Scientist: The target is a secreted bacterial protein, with this sequence: MLVTLVAMLCNGQLCMEKVVTNSEMSGITMTSCAVSAQIGIADWMSKGPYHEWRLQSYKCVAGTYVPKTHA

The starting minibinder is: GKVVTNTLELPDGTILKAETRGNTEVRFAPGSPPSPALVLVIFLLFLRAQLENPDVSARERRRARRKIRLIERVLRSDASDAEVVKARARIANQ

A model of the two together, with the target as the first chain:
């Protein structure tokens, strides 16, 4: 089953959703996503352009997910 | 089957959600850092939601109930953050 980890990231008033990983990329399951998402997101953020952004929320969802964008 | 959503709002305003099909969501209160105990609470909600899913096998239900008991024991204890992280990893691997 496809599992997608999505993070809502904010820098000031600018917020956006990003797909952090999914079960095809990293082998996460719904269980491992629920348990490990926080650590996985922190690591992913530290290695990319969002390293100084704030994690506002995250979700683990079944299936593909189209990230919501904000202007 | 119907989707049942379990929602928990913590005193600091953090909102946790878990659905019977396994979807989870955490929305942090402003200024609240992630914590190891919070991760166990969302794991607990996830497991409780699985017990409402008719498609989960009897074997997986037994495993979920065992994990729920272990998590509840940790949350009731005065475990340090380091001890909680260790327990989380151990329980997730069962």
């Amino acid at each position: 089953m496809l599992v997608t980890l999505v993070a809502m990231l904010c820098n000031g008033q600018l917020c956006m959703e990003k797909v952090v990983t999914n079960s095809e990329m990293s082998g996460i399951t719904m269980t491992s996503c629920a348990v490990s998402a926080q650590i996985g997101i922190a690591d992913w953020m530290s290695k990319g352009p969002y390293h100084e952004w704030r994690l506002q929320s995250y979700k683990c969802v079944a299936g593909t997910y189209v990230p919501k964008t904000h202007a | 089957g119907k989707v049942v959503t379990n929602t928990l709002e913590l005193p600091d305003g953090t909102i946790l959600k878990a659905e019977t099909r396994g979807n989870t969501e955490v929305r942090f209160a402003p200024g609240s850092p992630p914590s190891p105990a919070l991760v166990l609470v969302i794991f607990l909600l996830f497991l409780r939601a699985q017990l409402e899913n008719p498609d989960v096998s009897a074997r997986e239900r037994r495993r979920a109930r065992r994990k729920i008991r272990l998590i509840e024991r940790v949350l009731r204890s005065d475990a340090s953050d380091a001890e909680v992280v260790k327990a989380r990893a151990r329980i997730a691997n069962q």

Colleague: All structures and effects on binding here are computed by a model, not measured.

Scientist: What happens with binder phenylalanine 28 to tyrosine, plus phenylalanine 46 to isoleucine?

Colleague: The pair is predicted to destabilize the complex severely. Originally, Phe28 lies against target Leu55, Ser57 and Tyr58, while Phe46 covers target Met30, Thr31 and Ala34. The variant has no reliable placement. Either the added hydroxyl or the lost ring could be responsible.

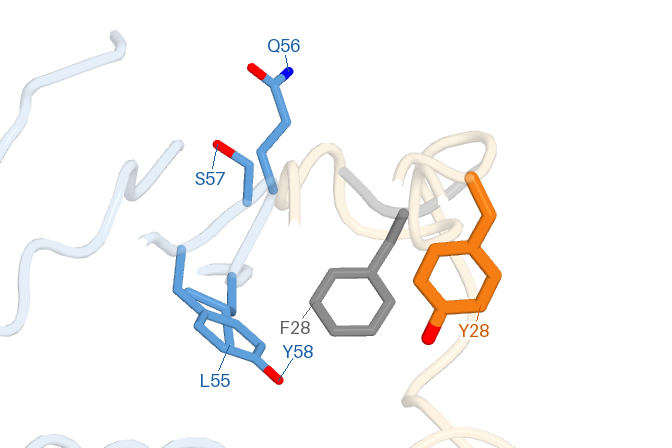
Binder phenylalanine 28 to tyrosine near target Leu55, Gln56, Ser57 and Tyr58, with the old side chain gray, the new one orange and target residues blue. Only one of the repeated predictions is pictured each time, with dashes for its possible hydrogen bonds; a bond that most other predictions lack is treated as absent in the text.

Scientist: And valine 39 to glycine with arginine 88 to glutamate?

Colleague: Binding is far less likely, by the model. Both original side chains touch target Val35, and Val39 also meets target Gln38. No convincing arrangement emerges afterward. Glycine may loosen the binder's first helix, and glutamate reverses a charge, but their effects can't be separated.

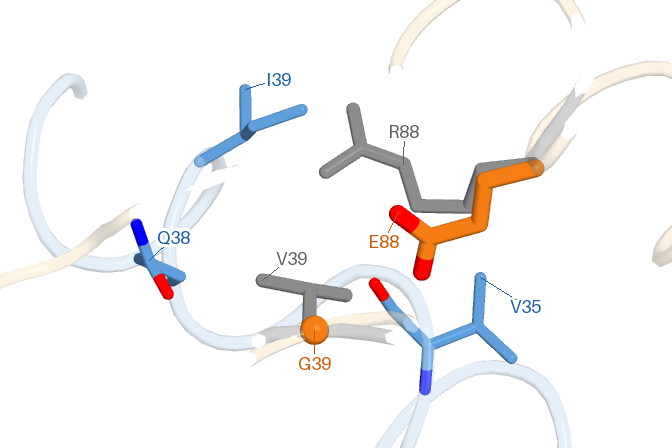
Valine 39 to glycine and arginine 88 to glutamate, with target Val35, Gln38 and Ile39.

Scientist: What about threonine 24 to valine, in the binder's third strand?

Colleague: It is predicted to destabilize the complex greatly. The backbone hydrogen bond to target Cys60 survives, and valine reaches target Ala34, which binder Phe46 stops touching. The two side chains are similar in shape, so threonine's hydroxyl may matter.

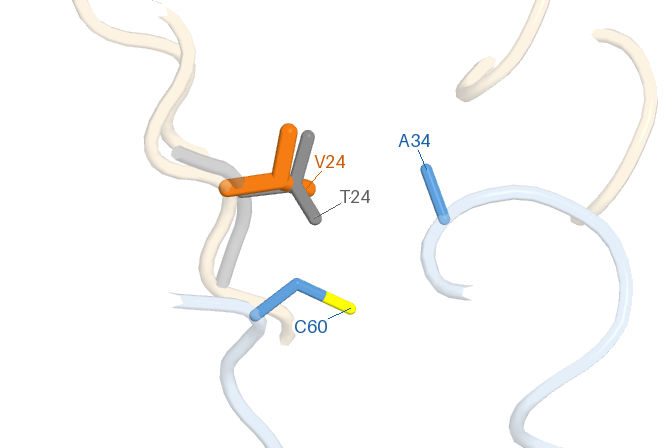
Threonine 24 to valine, with target Ala34 and Cys60.

Scientist: Serine 35 to tyrosine?

Colleague: By the model, that variant is much less likely to bind. Binder Ser35 sits in a loop and only grazes target Gln38. With tyrosine the docking becomes uncertain, perhaps because the loop has no room for a ring.

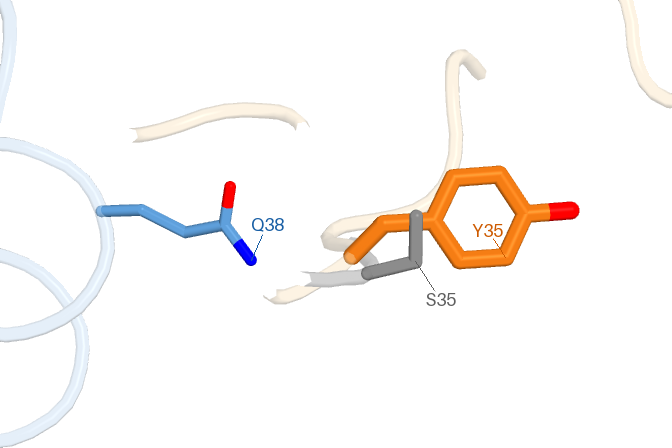
Serine 35 to tyrosine, with target Gln38.

Scientist: How does asparagine 23 to glycine fare?

Colleague: A large destabilization is predicted. Binder Asn23 rests against target Val61 and hydrogen-bonds to the backbone of Ala62. The glycine variant finds no dependable position, plausibly because it loses the amide and makes the strand more flexible.

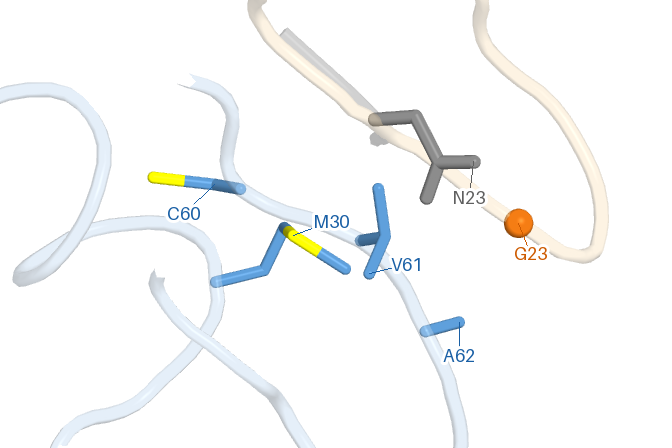
Asparagine 23 to glycine, with target Cys60, Val61 and Ala62.

Scientist: And isoleucine 42 to threonine, in the first helix?

Colleague: This mutation is predicted to stabilize the complex, and the variant becomes the template, the design that further mutations build on. Ile42 only brushes target Ala34 and Tyr58. Threonine hydrogen-bonds to target Gln38, which binder Leu38 now touches too. A small polar group seems to suit that neighborhood better than an underused hydrophobic one.

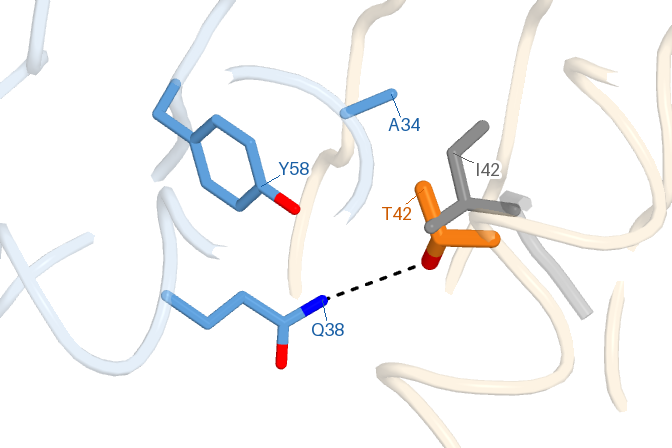
Isoleucine 42 to threonine, with target Ala34, Gln38 and Tyr58.

Scientist: What does alanine 92 to lysine do?

Colleague: It makes binding far less likely than for the template, by the model. Ala92, in the binder's third helix, nestles against target Val35. With lysine, the model can't place the binder with confidence. A long, charged side chain probably fits poorly so near that hydrophobic residue.

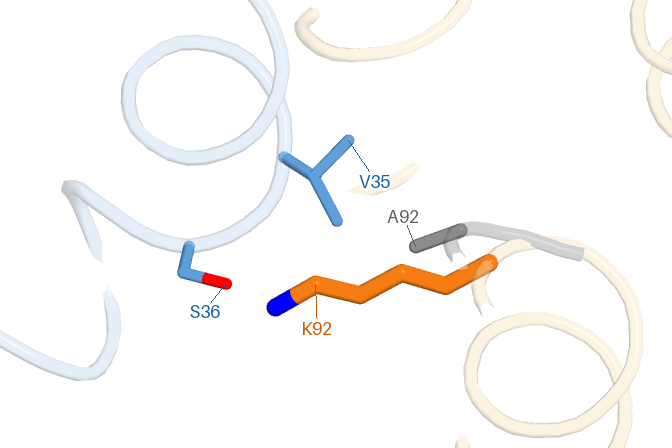
Alanine 92 to lysine, with target Val35 and Ser36.

Scientist: Glutamate 19 to aspartate, together with arginine 88 to lysine?

Colleague: The variant is more likely to bind, by the model, so both mutations join the template. Binder position 19 has no lasting target contact either way, and Lys88 leans on target Val35 as arginine does. Binder Leu38 loses its contact with target Gln38, and binder Phe43 one with target Thr31. Both charges are preserved, and the contacts don't explain the gain.

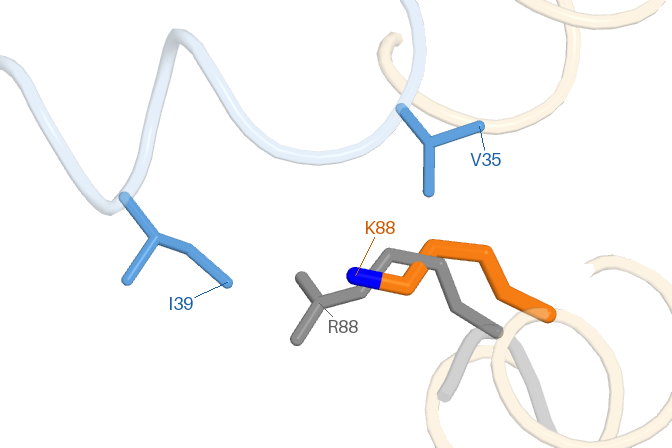
Arginine 88 to lysine, with target Val35 and Ile39.

Scientist: What of valine 39 to serine with phenylalanine 43 to tryptophan?

Colleague: Together they are predicted to stabilize the complex, and both are carried forward. Trp43 keeps the contact with target Val35, while Ser39 only skims the Val35 and Gln38 that valine presses against. Hydrogen bonds appear between binder Ser35's backbone and target Gln38, and between binder Lys88 and target Val35's backbone. Binder Phe28 leaves Gln38, and binder Ala92 leaves Val35. Shrinking one side chain while enlarging its helical neighbor may let the binder settle differently, though neither mutation can take the credit alone.

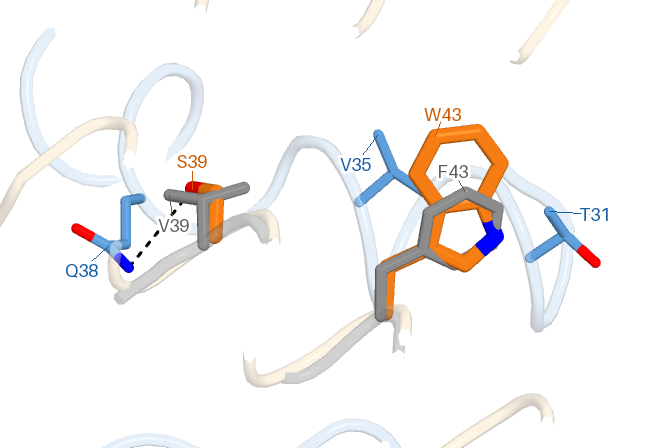
Valine 39 to serine and phenylalanine 43 to tryptophan, with target Thr31, Val35 and Gln38.

Scientist: Back in the third strand, valine 26 to proline?

Colleague: The complex is predicted to be strongly destabilized. Like valine, proline touches target Tyr58 and has a backbone hydrogen bond to it. New contacts even appear, including binder Asn23 with target Met30, so the contacts don't account for the drop. Proline lacks a backbone NH and may strain the strand pairing.

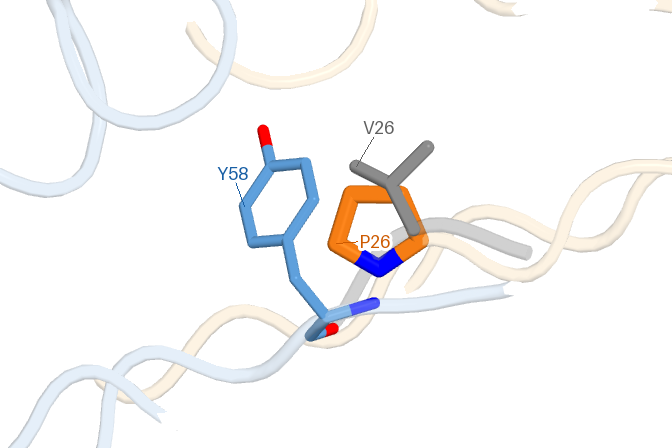
Valine 26 to proline, with target Tyr58.

Scientist: Glycine 22 to methionine and asparagine 23 to tryptophan?

Colleague: Here the model makes binding much less likely. Met22 lies against target Met30, which glycine hardly reaches, and Trp23 meets target Val61. Binder Phe28 trades target Ser57 for Gln38, and Asn23's hydrogen bond to target Ala62 is gone. Glycine at 23 also removes the amide, which suggests that bond matters, though Met22 could share the blame.

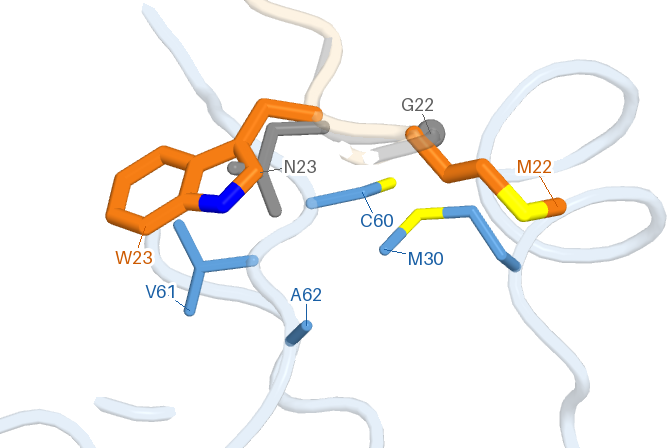
Glycine 22 to methionine and asparagine 23 to tryptophan, with target Met30, Val61 and Ala62.

Scientist: How about glutamate 25 to leucine with valine 26 to phenylalanine?

Colleague: They are predicted to destabilize the complex badly. In the template, Glu25 lies along target Lys59, an opposite charge, and Val26 pairs with target Tyr58. The variant has no trustworthy binding arrangement. Losing the charge, crowding the strand, or both could explain it.

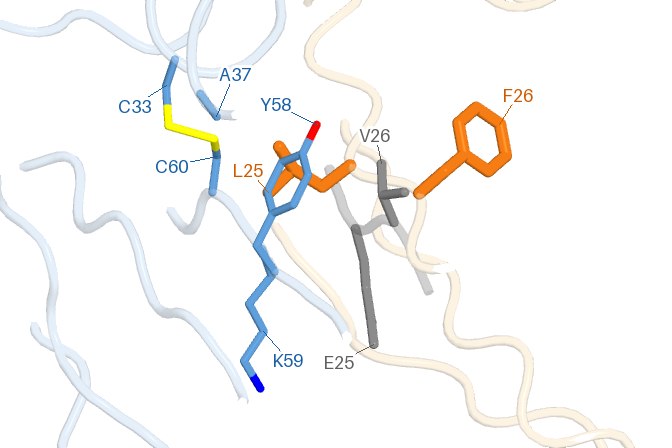
Glutamate 25 to leucine and valine 26 to phenylalanine, with target Tyr58, Lys59 and Cys60.

Scientist: And tryptophan 43 to phenylalanine with phenylalanine 46 to histidine?

Colleague: That variant is less likely to bind, by the model. Phe43 touches target Thr31 and Ala34 as well as Val35, but His46 holds none of Phe46's contacts with target Met30, Thr31 and Ala34. Binder Pro34 and Ser35 also let go of target Gln38. Histidine may be too polar for this patch, although the reversal at 43 could contribute.

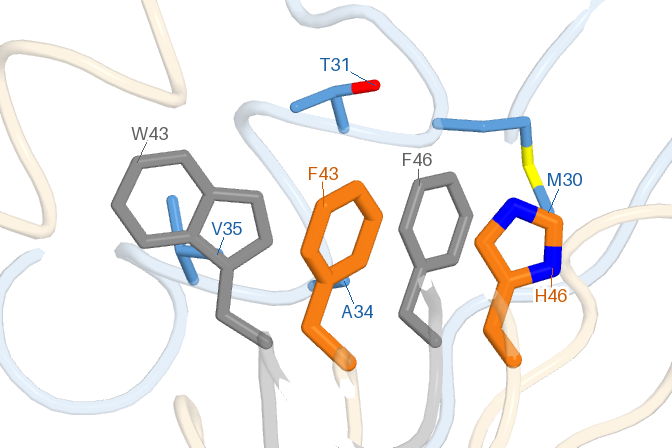
Tryptophan 43 to phenylalanine and phenylalanine 46 to histidine, with target Met30, Thr31, Ala34 and Val35.

Scientist: Serine 39 to valine, plus threonine 42 to tryptophan?

Colleague: The prediction is a steep loss of stability for the complex. In the current template, both small residues only graze the target, near its Ala34, and the enlarged pair yields no credible docking. Valine is tolerated in earlier templates, so crowding by Trp42 is a reasonable suspicion, but it isn't isolated.

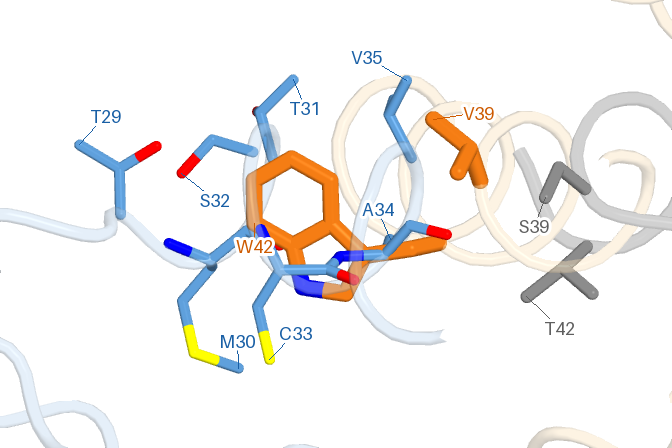
Serine 39 to valine and threonine 42 to tryptophan, with target Met30, Thr31, Ala34 and Val35.

Scientist: What about threonine 24 to methionine with arginine 27 to lysine?

Colleague: The pair is predicted to destabilize the complex. Met24 keeps the backbone bond to target Cys60 and adds side-chain contacts with target Ala34, Tyr58 and Cys60. Lys27 sits against target Ser57 as arginine does. The extra contact brings no net benefit, though either mutation could cause the decline.

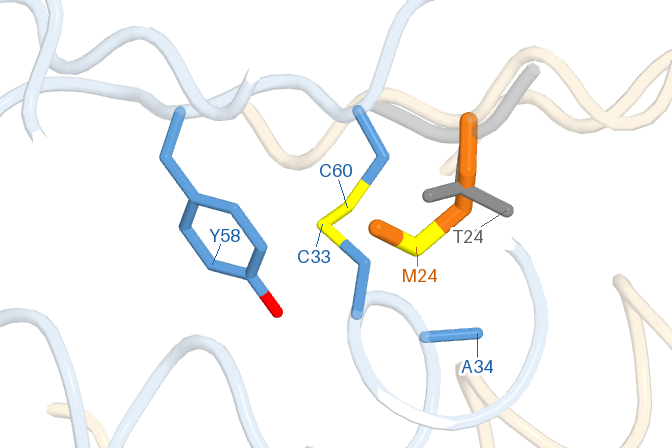
Threonine 24 to methionine, with target Ala34, Tyr58 and Cys60.

Scientist: And threonine 24 to tryptophan?

Colleague: By the model, it is far less likely to bind. Trp24 retains the backbone bond, touches target Ala34, Tyr58 and Cys60, and adds a hydrogen bond to Tyr58. Valine, methionine and tryptophan all add contacts here and all lack the hydroxyl, so threonine's polarity may count for more than filling space.

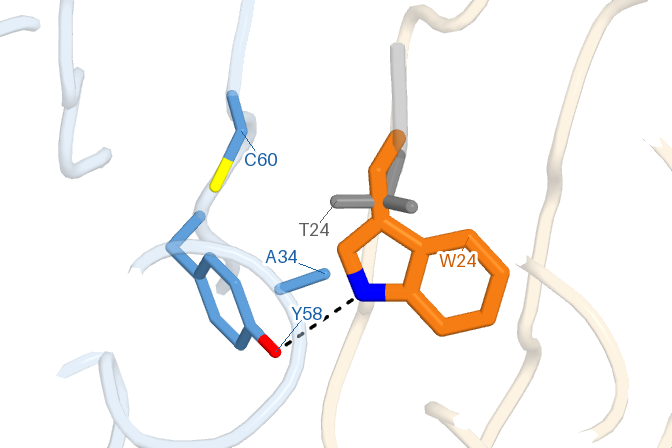
Threonine 24 to tryptophan, with target Ala34, Tyr58 and Cys60.

Scientist: Which design comes out best overall?

Colleague: The template carrying Asp19, Ser39, Thr42, Trp43 and Lys88. By the model, it is far more likely to bind than the starting design, and its interface is predicted with confidence. Its sequence is: GKVVTNTLELPDGTILKADTRGNTEVRFAPGSPPSPALSLVTWLLFLRAQLENPDVSARERRRARRKIRLIERVLRSDASDAEVVKAKARIANQ

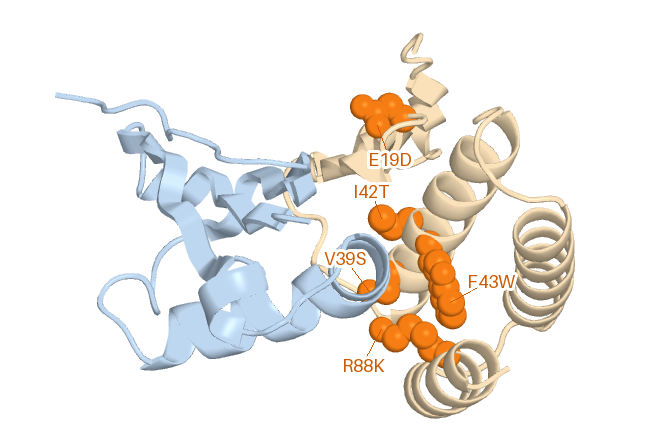
The whole final complex, with the target pale blue, the binder pale orange and side chains that differ from the start as orange spheres.

Scientist: So what does this target want from a binder?

Colleague: The predictions favor a binder strand paired with the target's, through backbone bonds from binder Thr24, Val26 and Phe28 to target Cys60, Tyr58 and Gln56. They favor keeping an amide at 23 for target Ala62, threonine at 24, glutamate at 25 beside target Lys59, and valine at 26.

Against the target's helical surface, they favor binder Phe46 over target Met30, Thr31 and Ala34, with binder Trp43 and Lys88 at target Val35. Binder Pro34, Ser35 and Leu38 meet target Gln38. Small polar residues suit binder positions 39 and 42, although Thr42's hydrogen bond doesn't persist. Several of these preferences rest on paired mutations.

The predictions disfavor glycine at 23, hydrophobic replacements at 24, proline at 26, a bulky ring at 35 and lysine at 92. More contacts alone don't make predicted binding better.